# Tuning a minibinder against a protein-tyrosine-phosphatase

The target is a protein-tyrosine-phosphatase from an unclassified member of the Elusimicrobiota, and the sequence used here may be a single domain of the protein. The binding site is mostly helical, with a short strand and part of a loop, and mixes nonpolar side chains with charged ones.

Target sequence: MKVLFVCTGNMCRSPAAEKMLLHAGGAGFEARSRGTAAQAYCKMPRQISAFLNRMGITDTAHTPTLITETDINWADLILVMETCHFEHLADKFPQSLRKMHLFLDYCNGLSGADLRDPMGKNDKAFEEVLTEIRVAVEQLVKKTDSGKTF

Starting design, an 82-residue minibinder: MSEDEVFENYVEAFRNGSVNQVLLTLRLFFRRMLGFSEEEAERKAKRLYDEILKKSKNPEEFKEEIVKAARKYLAEAKKARQ

Structure prediction before any mutation:
């Protein structure tokens, strides 16, 4: 299953979700993350790398990448972090509507919930958001039944 | 992409999304396809959503009634533009 995660900057929420899914989901998943306004010169914050390292994820290399139509067409499932990302993709790439969902709603059933952006906030805010992502990714793996259980 | 092709993307969004996500998709439909203001689109989407949700027995019926209503809105908008 090919999963595309989308946030604004592709510095925080979407790359964390990508790396967590590749770690938890094994060979059943391919994952990408992109931003609606990503800048390649930006870097993933240390709080993200540290959290991933604590999960045993050592591959924390990441370059923020702007979303393209090629990414939309590649994906089987598109998970956007906020309502504004949903609207942006629907406007720019209407075909995304066929396979696009809000991340927390799809994974956890949380009605209309945006995943907060931790950028510019303290370490506690990063921990809370990253914990929400970890739980949601675990539910995504269970929901798709794409783990190699058999 | 033609208007009908764009609409079929909305149809798939209504069917494949959660019941909760249908409200967001309806707001976009009213705003982007039917040309309503953000405020009017939000109000119309909420009213239609609540009306159909109240009458529906299960998520599948809810979504199909939403699709049916959206088709009627689009058809009326096309007629009004003639």
């Amino acid at each position: 299953m090919k999963v595309l995660f989308v946030c604004t900057g592709n510095m925080c929420r979407s790359p964390a979700a990508e790396k967590m899914l590749l770690h938890a989901g094994g060979a059943g998943f391919e994952a990408r993350s992109r931003g609606t306004a990503a800048q390649a010169y930006c870097k993933m914050p240390r709080q993200i790398s540290a959290f991933l390292n604590r999960m045993g994820i050592t591959d924390t290399a990441h370059t923020p990448t702007l979303i393209t139509e090629t990414d939309i067409n590649w994906a089987d499932l598109i998970l956007v972090m906020e309502t504004c990302h949903f609207e942006h993709l629907a406007d720019k790439f209407p075909q995304s509507l066929r396979k696009m969902h809000l991340f927390l709603d799809y994974c956890n059933g949380l009605s209309g919930a945006d995943l907060r952006d931790p950028m510019g906030k303290n370490d506690k805010a990063f921990e809370e958001v990253l914990t929400e992502i970890r739980v949601a990714v675990e539910q995504l793996v269970k929901k798709t039944d794409s783990g190699k259980t058999f | 992409m033609s208007e009908d092709e764009v609409f079929e993307n909305y149809v798939e969004a209504f069917r494949n999304g959660s019941v909760n996500q249908v409200l967001l998709t309806l707001r976009l439909f009213f705003r982007r396809m039917l040309g309503f203001s953000e405020e009017e689109a939000e109000r119309k989407a909420k009213r239609l959503y609540d009306e159909i949700l109240k009458k529906s027995k299960n998520p599948e019926e809810f979504k199909e009634e939403i699709v049916k209503a959206a088709r009627k809105y689009l058809a009326e908008a096309k007629k009004a533009r003639q």

The binder's first helix lies against target residues P94, L97 and R98, and the loop after it reaches the target's D105. Its second helix meets target residues T83, F86, E87 and D91, along with the strand at M100 and L102 and the loop at S111.

Structures and outcomes are computed, not measured: each effect reflects how a prediction model rates the interface. Every variant adds one mutation to the incumbent, the best design so far, and is compared with it.

1. Y10A removes the aromatic ring of a tyrosine in the binder's first helix that rests against the target's L97. Predicted binding is much weaker, and the starting design remains the incumbent. Alanine scarcely reaches L97, and the binder's N9 loses several contacts, including its hydrogen bond to target R98. New contacts form elsewhere, but they apparently cannot replace a large side chain covering the leucine.

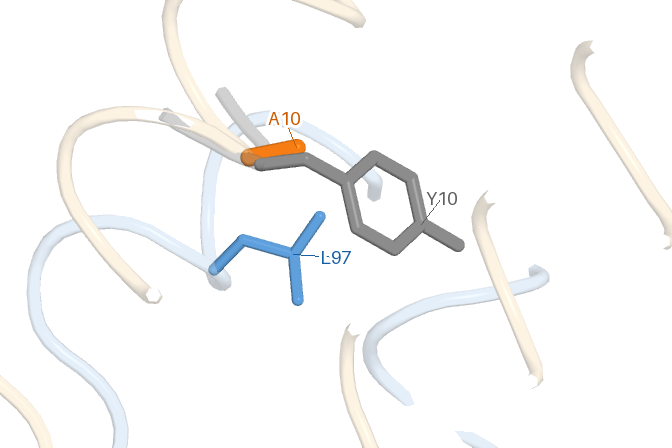
Y10A beside target L97, with the old side chain in gray, the new one in orange and the target in blue. Only one of the repeated predictions is pictured each time, with dashes for its possible hydrogen bonds; the text follows the consensus of the predictions, so the two can differ.

2. L24R replaces a second-helix leucine that touches target residues T83, F86 and E87. The modelled interaction gets much weaker, so leucine stays. Arginine lies against the target's F86 and L102, while the binder's Q21 loses its contact with F86 and its hydrogen bond to target M100. A long, charged side chain is probably a poor match for this largely nonpolar spot.

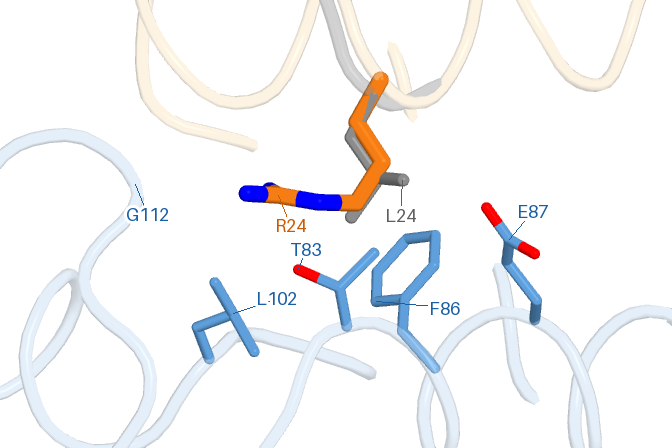
L24R with target residues T83, F86, E87 and L102.

3. R32F changes a second-helix arginine that lies against the target's D91 and forms a salt bridge with it. The mutation is predicted to boost binding, and this variant becomes the incumbent. Phenylalanine still touches D91, though the salt bridge is gone and the binder's L24 loses contact with target E87. Exposed salt bridges often contribute little because water competes for both charges, so a fairly rigid ring may serve better here.

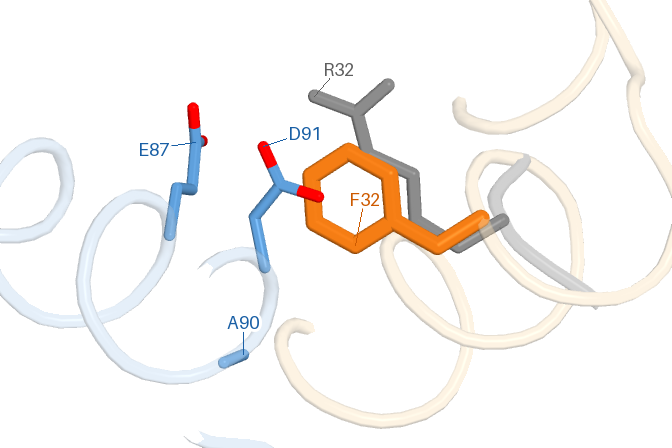
R32F with target residues E87, A90 and D91.

4. N9L alters a first-helix asparagine that contacts target P94, L97 and R98 and hydrogen bonds to R98. Predicted binding is weaker, and the mutation is dropped. Leucine touches the target's P94, Q95 and L97 but no longer meets R98. That loss may be the cost, even though the binder's E12 gains a salt bridge to the same arginine.

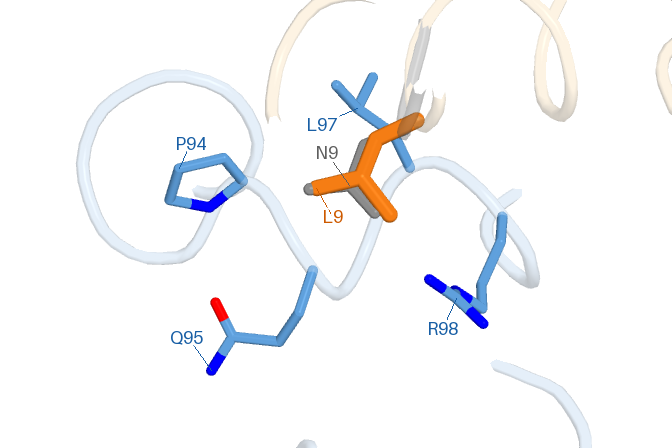
N9L among target residues P94, Q95, L97 and R98.

5. L24Q puts a polar amide in place of the binder leucine that now contacts target T83 and F86. It is predicted to diminish binding greatly, and the incumbent stands. Glutamine only grazes those two residues, which suggests that close nonpolar packing matters at this position.

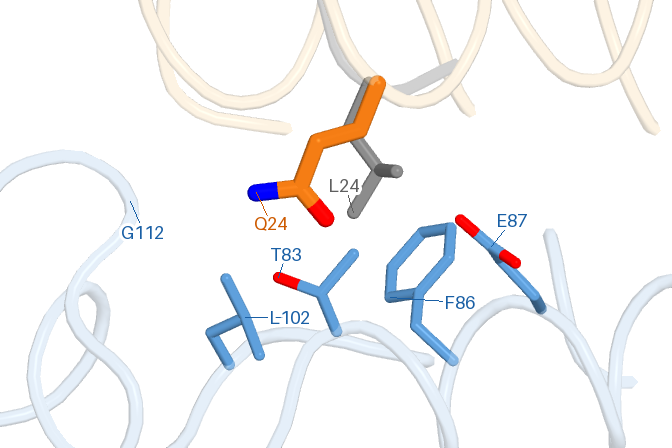
L24Q near target residues T83, F86, E87 and L102.

6. N16L replaces an asparagine at the end of the first helix that hydrogen bonds to the backbone of target R98. The modelled interaction gets weaker, so asparagine is retained. Leucine makes only glancing contact with the target's R98 and H101. It seems to give up a hydrogen bond without gaining useful packing in return.

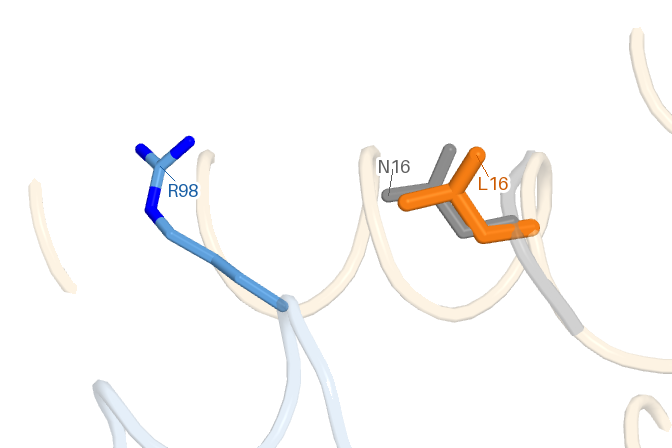
N16L next to target R98.

7. L24F sets an aromatic ring where the binder's leucine meets target T83 and F86. Predicted binding is far weaker, and the variant is discarded. Phenylalanine touches both residues and target E87 as well, but the binder's R27 loses its salt bridge to E87. Taken with the arginine and glutamine variants, this suggests that the position needs leucine's size and shape as well as its nonpolar character.

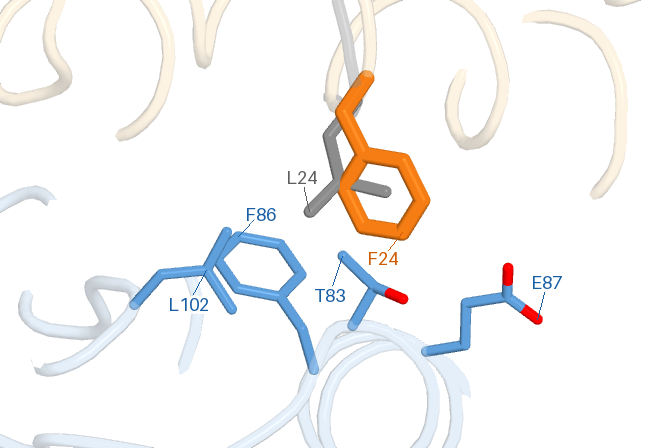
L24F alongside target residues T83, F86, E87 and L102.

8. S18N enlarges a binder loop serine that hydrogen bonds to target D105. The modelled interaction gets far weaker, and serine stays. Asparagine also bonds to D105, but the binder's Q21 shifts toward target H101, losing its contact with F86 and its bond to the M100 backbone. The larger side chain may keep its own hydrogen bond only by disturbing the fit around the loop.

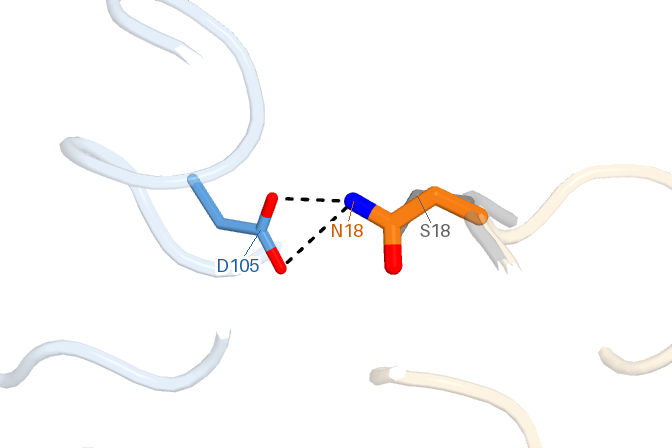
S18N beside target D105.

9. G17H adds a side chain to a binder loop glycine that lightly brushes target H101. The mutation is predicted to diminish binding sharply and is not kept. Histidine contacts the target's F86 and H101 and bonds to the M100 backbone, while binder Q21 loses its bond to that backbone and binder N9 stops packing against target R98. The added contacts may come at the price of crowding, or of a loop shape that glycine adopts more easily.

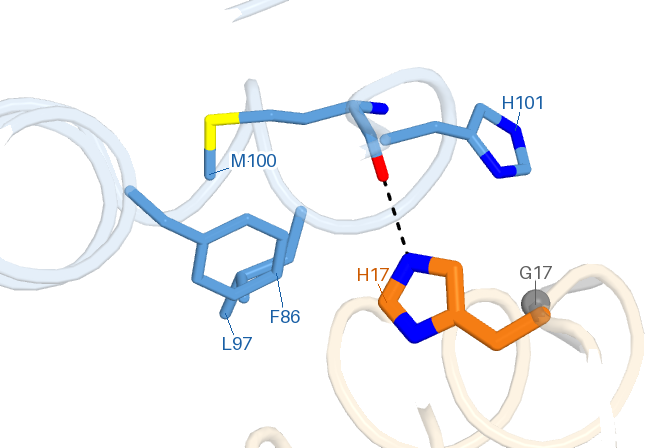
G17H with target residues F86, L97, M100 and H101.

10. R31K exchanges one positive residue for another in the second helix, where arginine forms a salt bridge with target E87. Predicted binding is stronger, and R31K joins R32F in the incumbent. Lysine preserves the salt bridge, and the binder's F32 now touches E87 too. The slimmer lysine tip may leave the neighboring ring room to settle against the target.

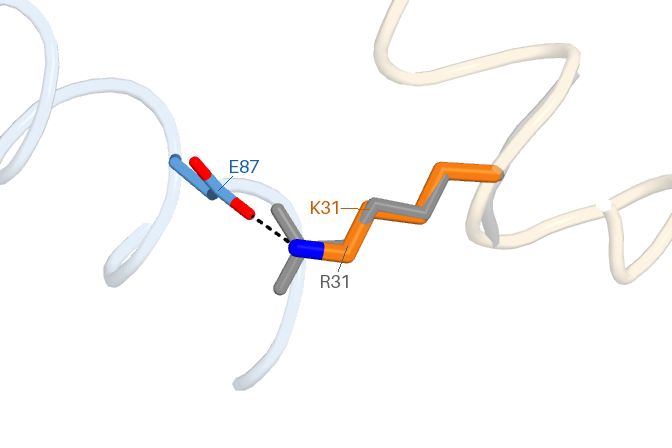
R31K next to target E87.

11. N20K changes an asparagine near the start of the second helix that touches target S111. The modelled interaction gets stronger, and the mutation is carried forward. Lysine touches the same serine, so the contacts do not explain the gain. Longer-range attraction to the target's nearby D105 is one possibility.

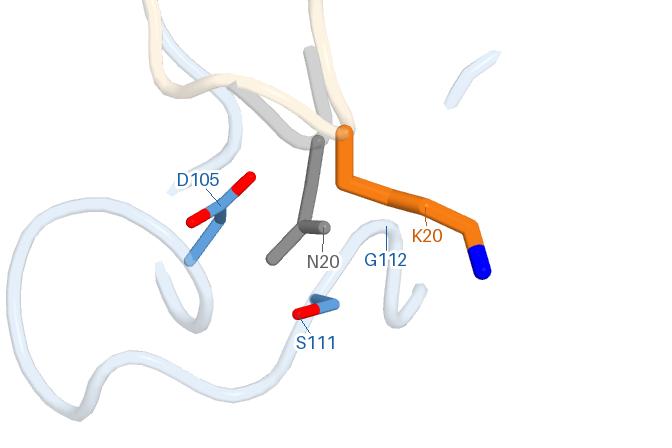
N20K near target residues D105, S111 and G112.

12. Q21L replaces a second-helix glutamine that leans on target F86 and hydrogen bonds to the backbone of target M100 and L102. Predicted binding is about the same, and the incumbent keeps glutamine. Leucine gives up the hydrogen bonds and rests against F86 and L102. Either the nonpolar contact compensates, or those bonds contribute little overall.

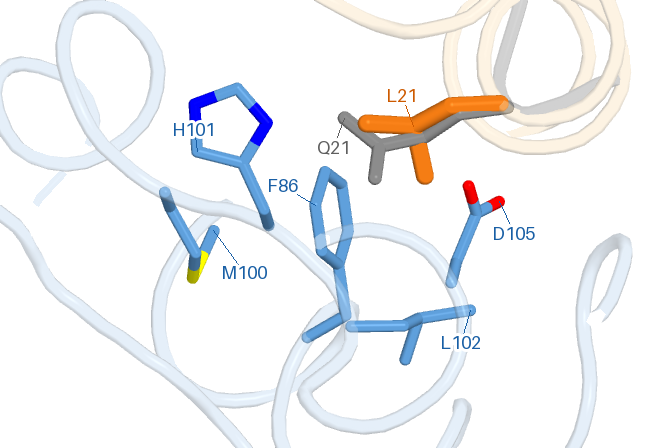
Q21L with target residues F86, M100, H101, L102 and D105.

13. Q21Y places a large aromatic side chain at the same position, where glutamine meets target F86, M100 and L102. The modelled interaction gets much weaker, and the variant is set aside. Tyrosine contacts the target's F86, L102 and D105 and hydrogen bonds to D105 and the L102 backbone. However, binder S18 loses its bond to D105, and binder F32 parts from target E87. The bulky ring probably displaces interactions that matter more than the ones it adds.

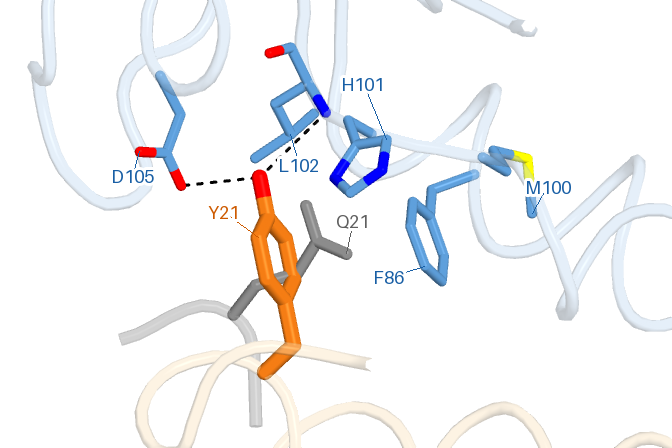
Q21Y among target residues F86, M100, H101, L102 and D105.

14. N9F substitutes a ring for the first-helix asparagine, which in this incumbent touches target P94, Q95, L97 and R98 and hydrogen bonds to R98. The modelled interaction is essentially unchanged, so asparagine stays. Phenylalanine loses the bond but touches the same residues, and the binder's V6 gains contact with P94. Since leucine lost touch with R98 and fared worse, reaching that arginine may matter more than hydrogen bonding to it.

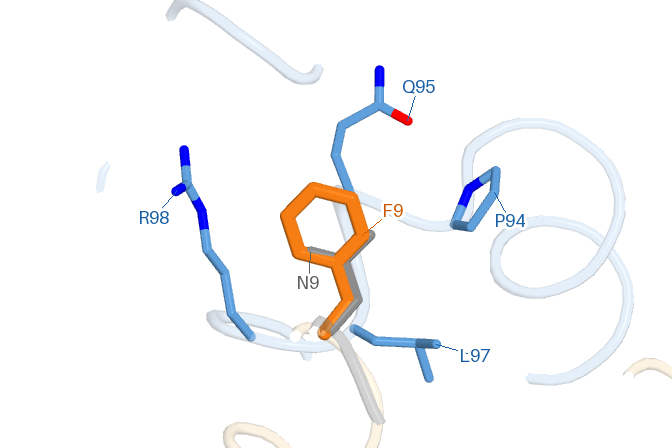
N9F with target residues P94, Q95, L97 and R98.

15. Q21A trims the binder glutamine that contacts target F86 and bonds to the target's backbone at M100 and L102. Predicted binding holds about level, and the incumbent is unchanged. Alanine loses those interactions and only skims target D105. With so little packing to compensate, the glutamine's bonds appear dispensable. Their loss in earlier variants is therefore more likely a sign of a disturbed fit than the main cause of those outcomes.

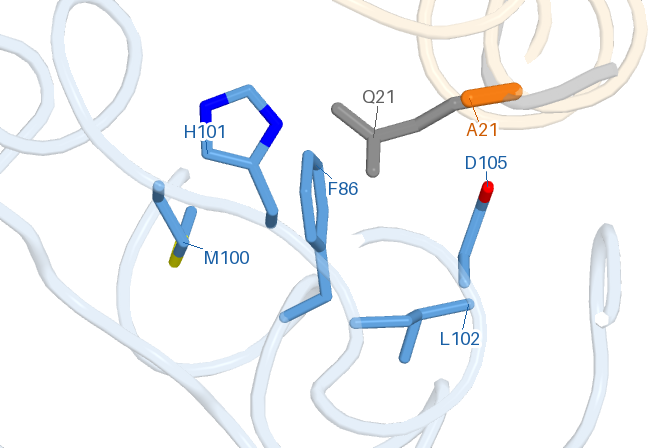
Q21A near target residues F86, M100, H101, L102 and D105.

16. S18D introduces a negative charge at the binder loop serine that hydrogen bonds to target D105. It is predicted to diminish binding and is dropped. The hydrogen bond disappears, and the two aspartates sit close together, where they probably repel. Along with S18N, this points to a need for a small, neutral hydrogen bond donor.

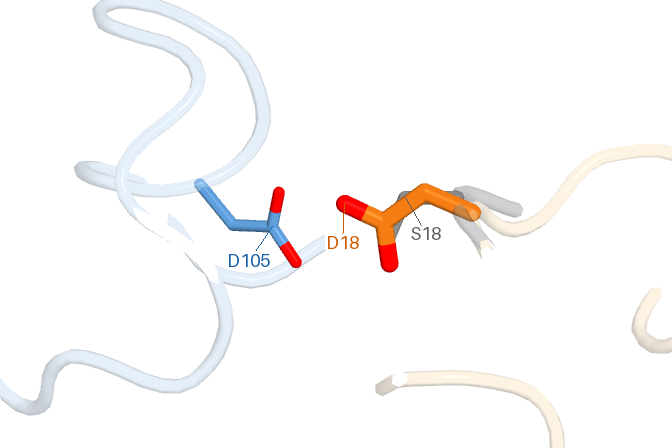
S18D beside target D105.

17. L28R replaces a second-helix leucine that lies against target F86 and E87. Predicted binding is much weaker, so leucine is retained. Arginine touches the target's E87 and A90 and forms salt bridges with E87 and D91, but it leaves F86. The binder's K31 and F32 also lose their interactions with E87. The new charge seems to compete for a partner that is already engaged while sacrificing nonpolar contact.

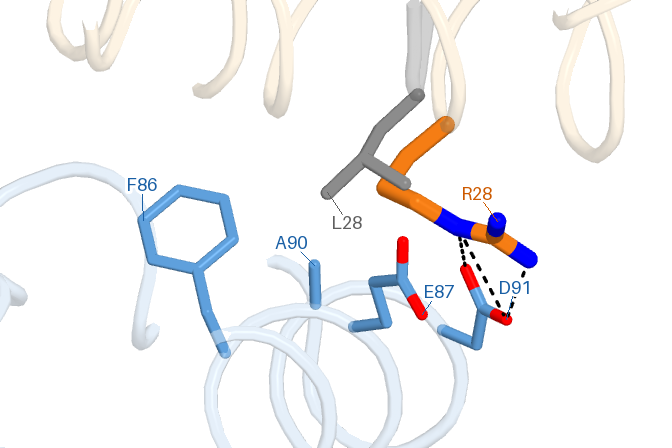
L28R with target residues F86, E87, A90 and D91.

18. L28V shortens the same binder leucine, whose partners are target F86 and E87. The modelled interaction is about as strong as before, and the incumbent stands. Valine keeps both contacts and adds target A90, while binder L24 gains contact with target L102 and binder K31 loses its salt bridge. Both valine and arginine cost that bridge, so keeping a nonpolar side chain on F86 is the likelier reason they fare differently.

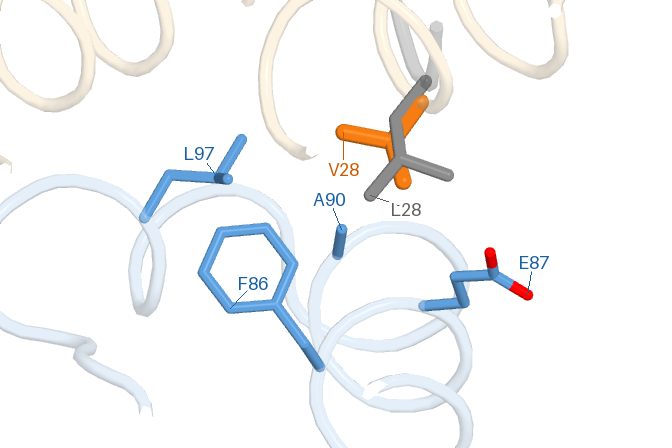
L28V with target residues F86, E87, A90 and L97.

The best design overall is N20K+R31K+R32F. Its predicted binding is much stronger than that of the starting design, and its interface is modelled with confidence, although whether it binds in practice is unknown.

Final sequence: MSEDEVFENYVEAFRNGSVKQVLLTLRLFFKFMLGFSEEEAERKAKRLYDEILKKSKNPEEFKEEIVKAARKYLAEAKKARQ

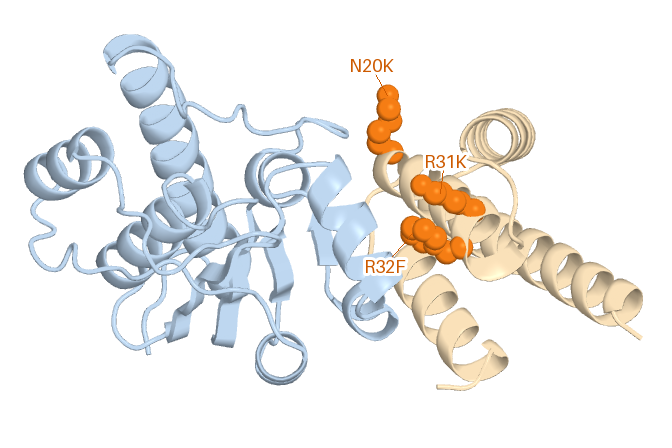
The final complex, with the target in pale blue, the binder in pale orange and the side chains of N20K+R31K+R32F as orange spheres.

The predictions favor a binder that covers the target's F86 and L97 with well-fitted side chains. On the binder, that means a large residue such as tyrosine at position 10, leucine at 24, and leucine or valine at 28. Position 9 should reach target R98, as asparagine and phenylalanine both do, and asparagine at 16 supplies a hydrogen bond to that residue's backbone. The binder's loop does best with small residues: glycine at 17, and serine at 18 to bond with target D105.

Along the binder's second helix, the predictions favor lysine at 20 near target S111, lysine at 31 joining binder R27 in pairing with target E87, and phenylalanine at 32 against target E87 and D91. Position 21 accepts glutamine, leucine or alanine. The changes to avoid in the binder are truncating Y10, leucine at 9 or 16, a polar, charged or aromatic residue at 24, arginine at 28, a negative charge facing target D105, and extra bulk at 17, 18 or 21, even when it brings new contacts.